Minibinder design against a DUF2844 domain-containing protein from Trinickia

The binder covered a largely nonpolar surface of this target, formed by strands, helices and adjoining loops, with polar and positively charged side chains around it. All structures and outcomes here were computed by structure prediction, and binding was never measured.

Target sequence: MRITRIAACAATVAFCFTSTAYAALGGSPSTPANLHPTASASVATQAGSGYSVNVTTFSDGLVVREYVANGAVFGVSWSGPSMPDLTVLFGSYYAPLQQGASDYRKANGGLSMVIVNQAGLVAQVGGRAGAFSGHAYLPNALPSGVAASAIQ

Starting binder sequence: NAIEELKQYMNPDDEELKQFIEIMEIIEENEDFDFEDLNISKEELEKLFKRLKNLMYYLKFLYPDEEDEEFKIFKELFKLFEKYYKKFLKKQ

Predicted complex (target, then binder):
Amino acid sequence: MRITRIAACAATVAFCFTSTAYAALGGSPSTPANLHPTASASVATQAGSGYSVNVTTFSDGLVVREYVANGAVFGVSWSGPSMPDLTVLFGSYYAPLQQGASDYRKANGGLSMVIVNQAGLVAQVGGRAGAFSGHAYLPNALPSGVAASAIQ
Amino acid sequence: NAIEELKQYMNPDDEELKQFIEIMEIIEENEDFDFEDLNISKEELEKLFKRLKNLMYYLKFLYPDEEDEEFKIFKELFKLFEKYYKKFLKKQ
Repeated sequence: MRITRIAACAATVAFCFTSTAYAALGGSPSTPANLHPTASASVATQAGSGYSVNVTTFSDGLVVREYVANGAVFGVSWSGPSMPDLTVLFGSYYAPLQQGASDYRKANGGLSMVIVNQAGLVAQVGGRAGAFSGHAYLPNALPSGVAASAIQ
Repeated sequence: NAIEELKQYMNPDDEELKQFIEIMEIIEENEDFDFEDLNISKEELEKLFKRLKNLMYYLKFLYPDEEDEEFKIFKELFKLFEKYYKKFLKKQ
């Protein structure tokens, strides 16, 4: 008696993940050339408690930090004489960033700083000629035991 | 009078904006202005221009509609600065 089992074809449906290269915040770390194409970059990784930090230092003095846990960027910061491309760094969070910045400026005036807290984004963006800085994080993506103050 | 209006919005401790304002005052008083006439190196002028471009990018983020009078004043003055800077580069 021959037992012919048709092996259940475990069709390995490989999900084709299309590119998610548009956003650091909420997604994968950015590509330095997309983030700041006018300068060369070096990248170093630093360990944190339950996360890692990609520190990108550009030849013009701009430093960008991307705080990573579970394969996703949950916080960012920058400082230097230039600005990173905020559309690249914030991705889908750029729209609420810009709306919150507009609202803050209309309520408070001035050119030096804006504070945003809306749509699952907390951010501070500031600067003057030769000295820009900012940070942002996703409150719902902070790793357990990580305070917002860790993002600097 | 755009320069006087811009001074009212600015932090007086910002050395790069202070230098920009000083240059713009000279430009507005001198139809034949040329950066060669200033005691400023090519490297220093390039550095200032890059910093002002970065400031323009930041202000564009703050004022995406470009309707704010403060931004319009800076934009007008920066365009004039850029005009003379490009003339200077052509001569190099």

The 92-residue binder met this surface mainly through its third helix. Each trial edited the best design so far, called the baseline, and was compared with it.

Trial 1. The edits were L55A, L62M and E70I. In helix 3, L55 had packed on target A129 and F132, while L62 had touched target L111 and hydrogen-bonded through its backbone to target R105. E70, in helix 4, had no steady contact. Predicted affinity fell sharply. The model could not place the binder reliably, perhaps because both leucines had fitted their nonpolar sites closely, but no single edit could be blamed.

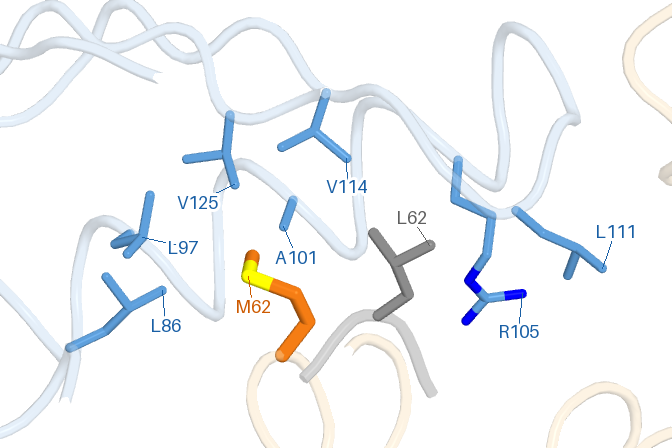
Binder edit L62M near target R105, L111 and V114, with the old side chain gray, the new one orange and target residues blue. These views use one predicted model apiece and draw its polar contacts as dashes; only those that persist from model to model count as bonds in the text.

Trial 2. P64K changed a loop proline that had rested on target Q98, while F88Y and K91A changed helix 4 residues with no steady target contact. The result was superior by the score, and all three edits entered the baseline. K64 kept the packing and added a hydrogen bond to target Q99; Y88 and A91 made no lasting contact. The new bond was a plausible cause, though this trial alone could not show it.

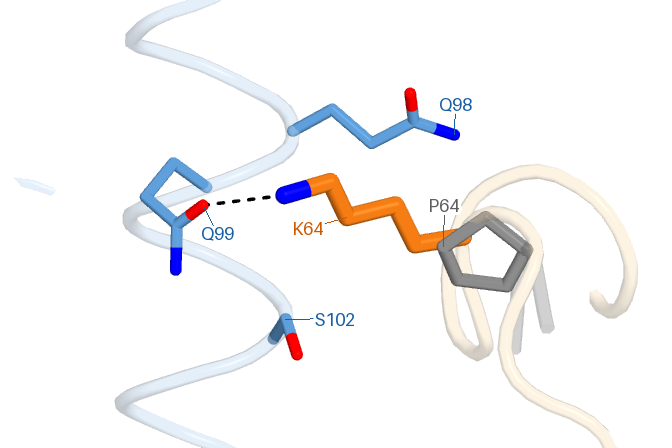
Binder edit P64K with target Q98, Q99 and S102.

Trial 3. N54S shortened a helix 3 residue that had hydrogen-bonded to the backbone of target P81 and packed on target S82 and F132. Predicted affinity was essentially unchanged, and the baseline stayed. Serine retained the packing without the hydrogen bond, suggesting that the bond contributed little.

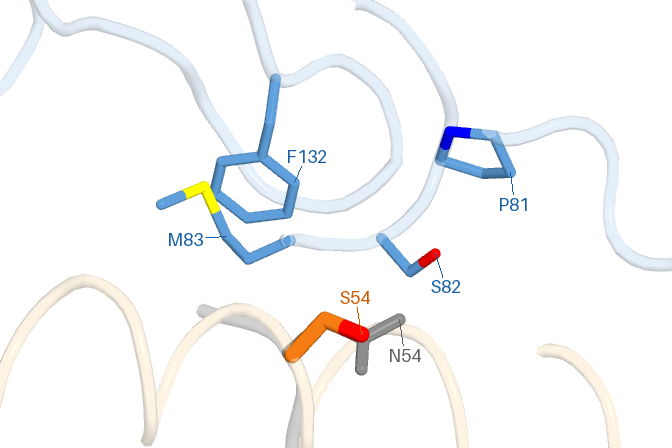
Binder edit N54S with target P81, S82 and F132.

Trial 4. Y58P replaced a helix 3 tyrosine that had lain against target M83, G126 and F132 and hydrogen-bonded to the backbone of target L111. The variant was far inferior by the score. No dependable binding pose emerged. Proline removed both ring and hydroxyl, and probably also distorted the helix, since it lacks a backbone NH.

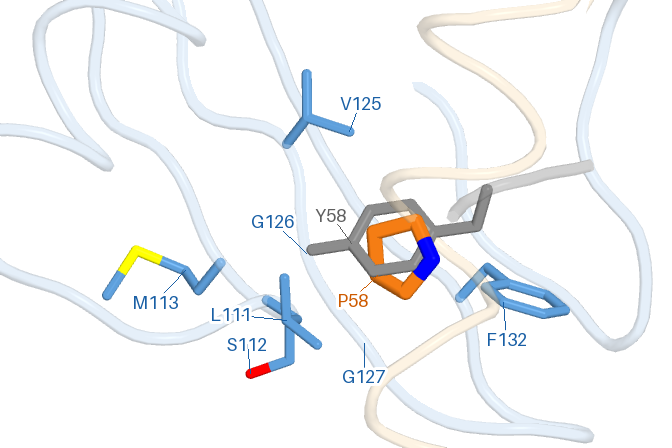
Binder edit Y58P with target L111, G126 and F132.

Trial 5. K64P put proline back in place of the loop lysine that had touched target Q98 and bonded to target Q99. Predicted affinity fell, so lysine stayed. Proline still packed on Q98 but could not donate the hydrogen bond. This reversal isolated a benefit of K64, most likely from its long polar side chain reaching the glutamine.

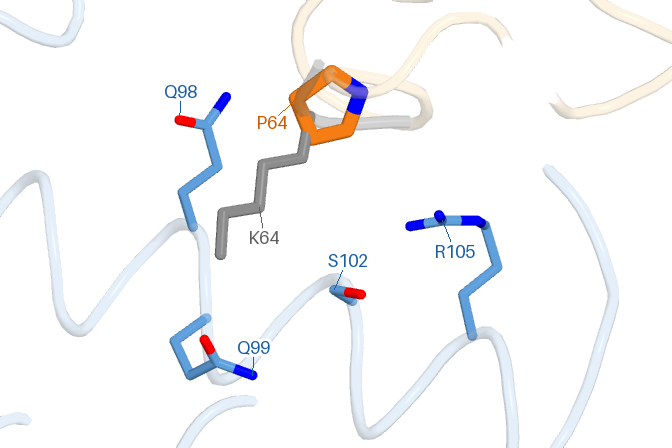
Binder edit K64P with target Q98 and Q99.

Trial 6. D14E, L62S and D68E were made together. Loop residue D14 had contacted target R128 and A129, hydrogen-bonding to the latter's backbone. L62 had packed on target L111 and V114, and both its backbone and the D68 side chain had engaged target R105. A large fall in predicted affinity followed, leaving the binder's position uncertain. Serine may have left the nonpolar site underfilled, although the longer acids could also have disturbed their polar contacts.

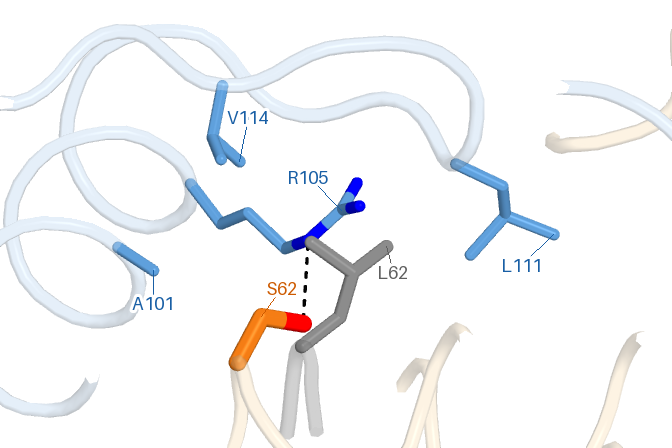
Binder edit L62S with target R105, L111 and V114.

Trial 7. L55Y and L62Y replaced the leucines against target A129 and F132 and target L111 and V114, respectively. E66T removed a loop glutamate that had formed a salt bridge with target K106. By the score, this design was far inferior, and its pose was unreliable. The rings may have fitted poorly where branched side chains had sat, but the loss of negative charge was another possible cause.

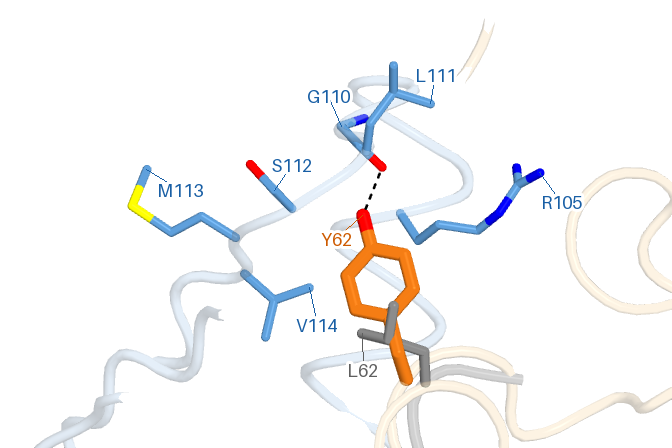
Binder edit L62Y with target R105, L111 and V114.

Trial 8. I26L altered a helix 2 residue with no regular target contact. The score showed no real difference, and the edit was not retained. Leucine also stayed off the interface, where exchanging similar nonpolar side chains apparently mattered little.

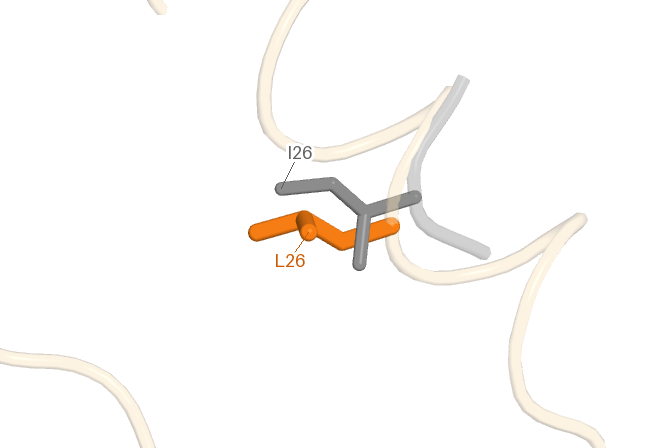
Binder edit I26L, with no target residue near enough to draw.

Trial 9. R51Q replaced a helix 3 arginine that had packed on target G130. Predicted affinity rose, and Q51 joined the baseline. Glutamine touched the same residue, so the contacts did not explain the gain. Removing a positive charge from the vicinity of target R128 might have helped.

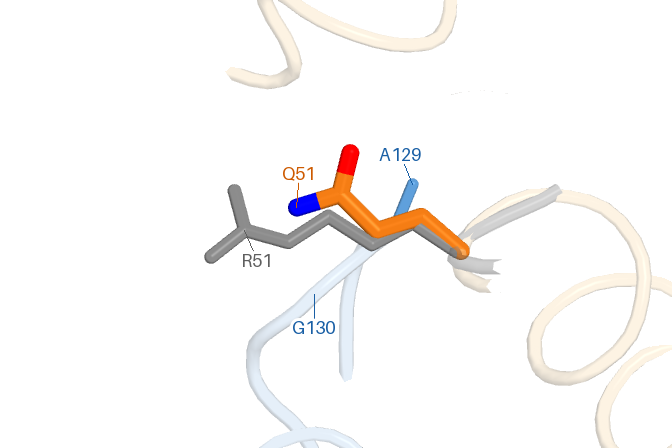
Binder edit R51Q with target A129 and G130.

Trial 10. This trial combined N11G, I40V and L55M. Of the loop residues, N11 had touched target S112 and I40 had no steady contact; L55 had packed on target A129 and F132. The combination was inferior by the score. G11 and V40 made no stable contact, and M55 additionally reached target R128. Binder D14 lost its packing and hydrogen bond with A129, and binder Y58 lost target V125. The longer methionine may have displaced neighbouring contacts, though it was not tested alone here.

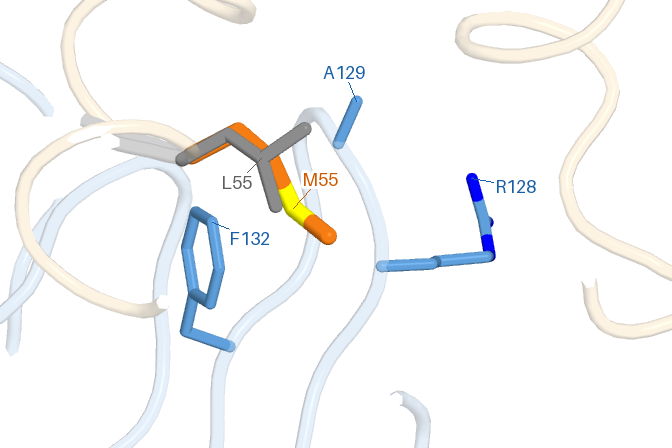
Binder edit L55M with target R128, A129 and F132.

Trial 11. The edits were Y58A, F61L and D65N. Y58 had spanned target M83, L111, V125, G126 and F132. F61, a turn along the helix, had packed on target L86, Y94, L97, Q98, A101 and V125, while loop residue D65 had no steady contact. Predicted affinity fell. The binder shifted, with A58 touching only target M83 and F132, and L61 packing on target M83 and L86 and making backbone hydrogen bonds to Y94 and Q98. Binder Y9, L62 and Y63 gained contacts, while D14, Y57 and L62 lost others. The smaller side chains probably could not replace the broad aromatic packing.

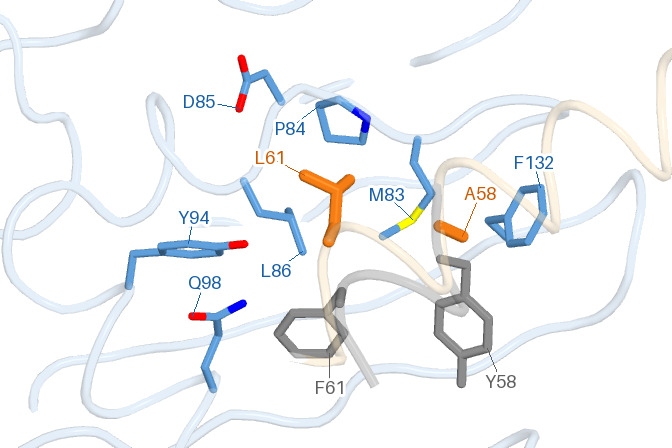
Binder edits F61L and Y58A with target M83, L86, Y94, Q98 and F132.

Trial 12. E16N, Y57M and L59Q were tested together. E16, in helix 2, had formed a salt bridge with target R128 and touched target A129. In helix 3, Y57 had packed on target M83 and bonded to the backbone of target L86, and L59 had touched target L111. The design proved far inferior by the score. N16 and M57 lost steady contact, Q59 only grazed L111, and binder D14 came away from R128 and A129. Losses at several sites probably added up.

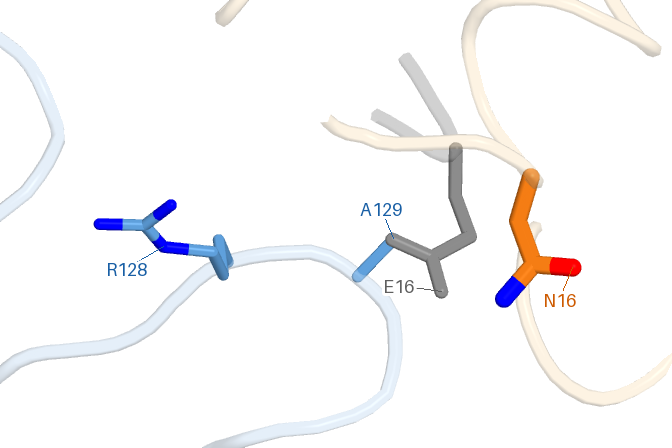
Binder edit E16N with target R128 and A129.

Trial 13. E16I, L55R and Y57G replaced the acid paired with target R128, the leucine on target A129 and F132, and the tyrosine against target M83 and L86. Predicted affinity fell steeply, and the model found no convincing placement. Plausible causes included the missing acid, a new positive charge near R128, and a helix-weakening glycine in place of a ring.

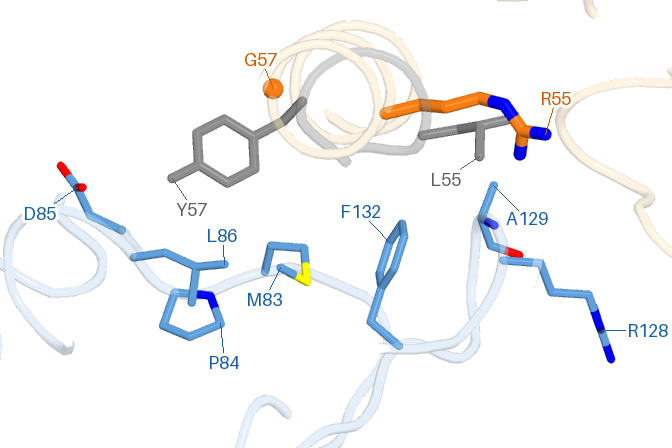
Binder edits L55R and Y57G with target M83, L86, R128, A129 and F132.

Trial 14. Y9K, M10L and N11G changed the end of helix 1 and the following loop. Y9 had only brushed target L111, M10 had no steady contact, and N11 had touched target S112. This design was superior by the score and became the baseline. K9 and L10 both packed on L111, K9 made a backbone-to-backbone hydrogen bond with it, and G11 had no steady contact. Binder Y58 gained a bond to the backbone of target G127, while binder L55, L59 and E70 lost contact with target F132, L111 and R105, respectively. The segment may have settled better against the target loop, but the credit could not be divided among the edits.

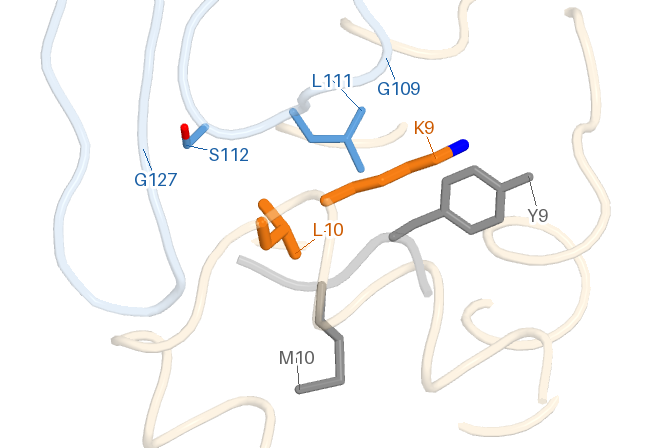
Binder edits Y9K and M10L with target G109, L111 and S112.

Trial 15. The edits were L38I, N54S and Y57Q. L38 lay in a loop with no steady contact, while N54 and Y57 had hydrogen-bonded to the backbone of target P81 and L86, respectively. Predicted affinity fell. Both bonds disappeared and Q57 only skimmed target M83 and P84, although binder L55 regained target F132. Since N54S alone had been neutral earlier, losing the tyrosine was the likeliest cause.

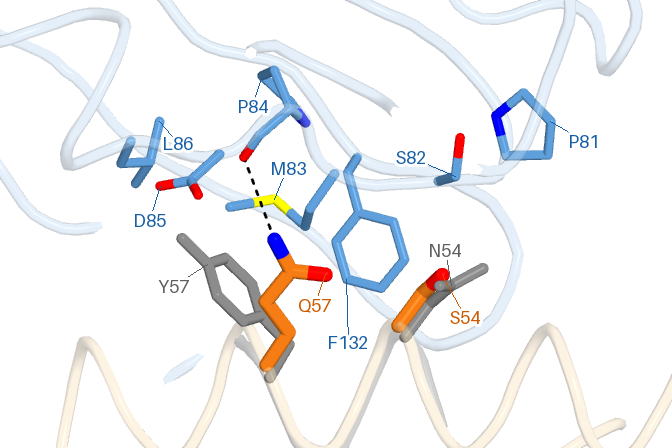
Binder edits N54S and Y57Q with target P81, M83, P84 and L86.

Trial 16. N54S, L55M and D68E changed the residues that had bonded to target P81, packed on target A129 and paired with target R105, respectively. The outcome was far inferior by the score. S54 lost its hydrogen bond, and M55 spread onto target R128 and F132. E68 kept its salt bridge, but binder E66 lost those to target R105 and K106. Either lengthened side chain could have upset the fit.

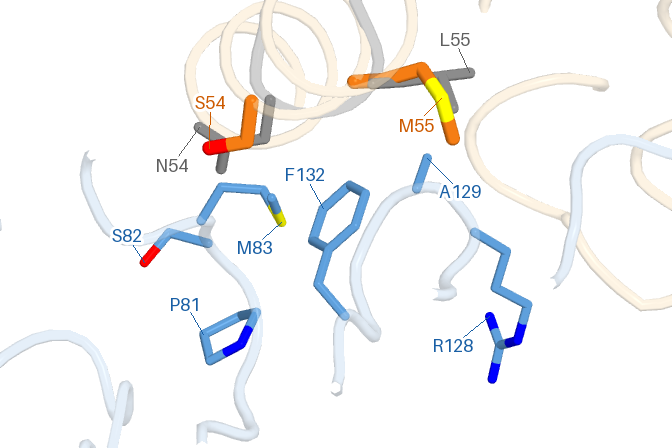
Binder edits N54S and L55M with target P81, R128, A129 and F132.

Trial 17. L55M alone replaced the leucine resting on target A129. Predicted affinity fell by a large margin. Methionine added target R128 and F132, and binder L59 and K64 picked up target L111 and S102. However, K9 lost its backbone bond to L111, L10 its packing there, and Y58 its bond to target G127. This edit was sufficient to do harm, probably by nudging the binder away from more valuable contacts.

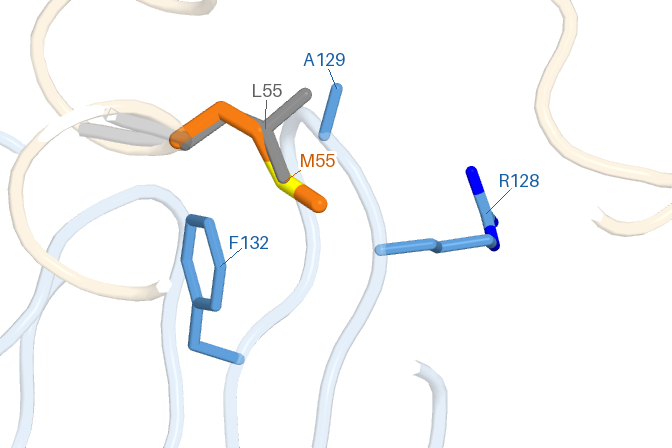
Binder edit L55M with target R128, A129 and F132.

Trial 18. E4K, at a helix 1 position with no steady contact, accompanied N54S and L55M, at the residues bonded to target P81 and packed on target A129. Here the score marked the design as far inferior. K4 stayed off the target, S54 lacked the hydrogen bond, M55 again reached target R128 and F132, and binder Y58 lost target G127. Methionine probably accounted for much of the fall, given its effect alone.

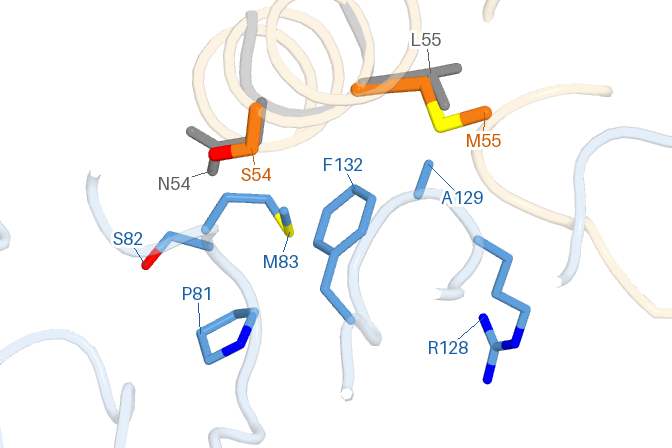
Binder edits N54S and L55M with target P81, R128, A129 and F132.

The best design came from trial 14 and carried Y9K, M10L, N11G, R51Q, P64K, F88Y and K91A. It was far superior to the start by the score, and its interface was predicted with confidence.

Final binder sequence: NAIEELKQKLGPDDEELKQFIEIMEIIEENEDFDFEDLNISKEELEKLFKQLKNLMYYLKFLYKDEEDEEFKIFKELFKLFEKYYKKYLKAQ

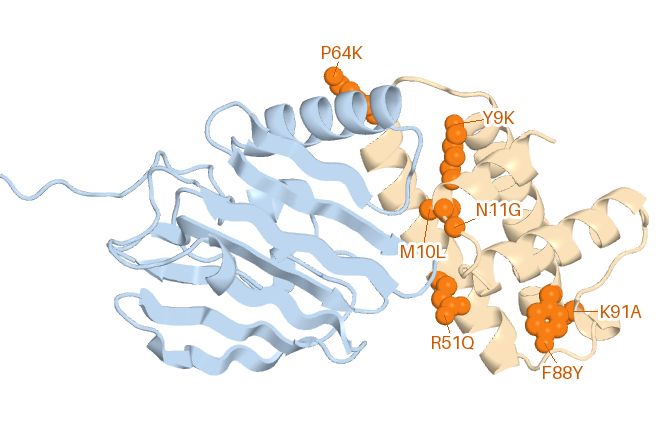
The final complex, with the target pale blue, the binder pale orange and side chains that differ from the start as orange spheres.

For this target, the predictions favored an aromatic core on binder helix 3: Y57 and Y58 to combine packing with hydrogen bonds to the target backbone, and F61 to cover the patch around target L86, Y94 and V125. They favored leucine at binder positions 55 and 62, although the evidence at 62 came only from combined edits. Around this core, they favored K9, L10 and G11 together near target L111, neutral glutamine at 51, and lysine at 64 to reach target Q99. The preferred designs also kept binder acids D14 and E16 near target R128, and E66 and D68 facing target R105 and K106. Binder position 54 tolerated serine. The changes to avoid were proline at 58, methionine at 55 despite its extra contacts, and combinations that removed the aromatic rings or those acidic side chains.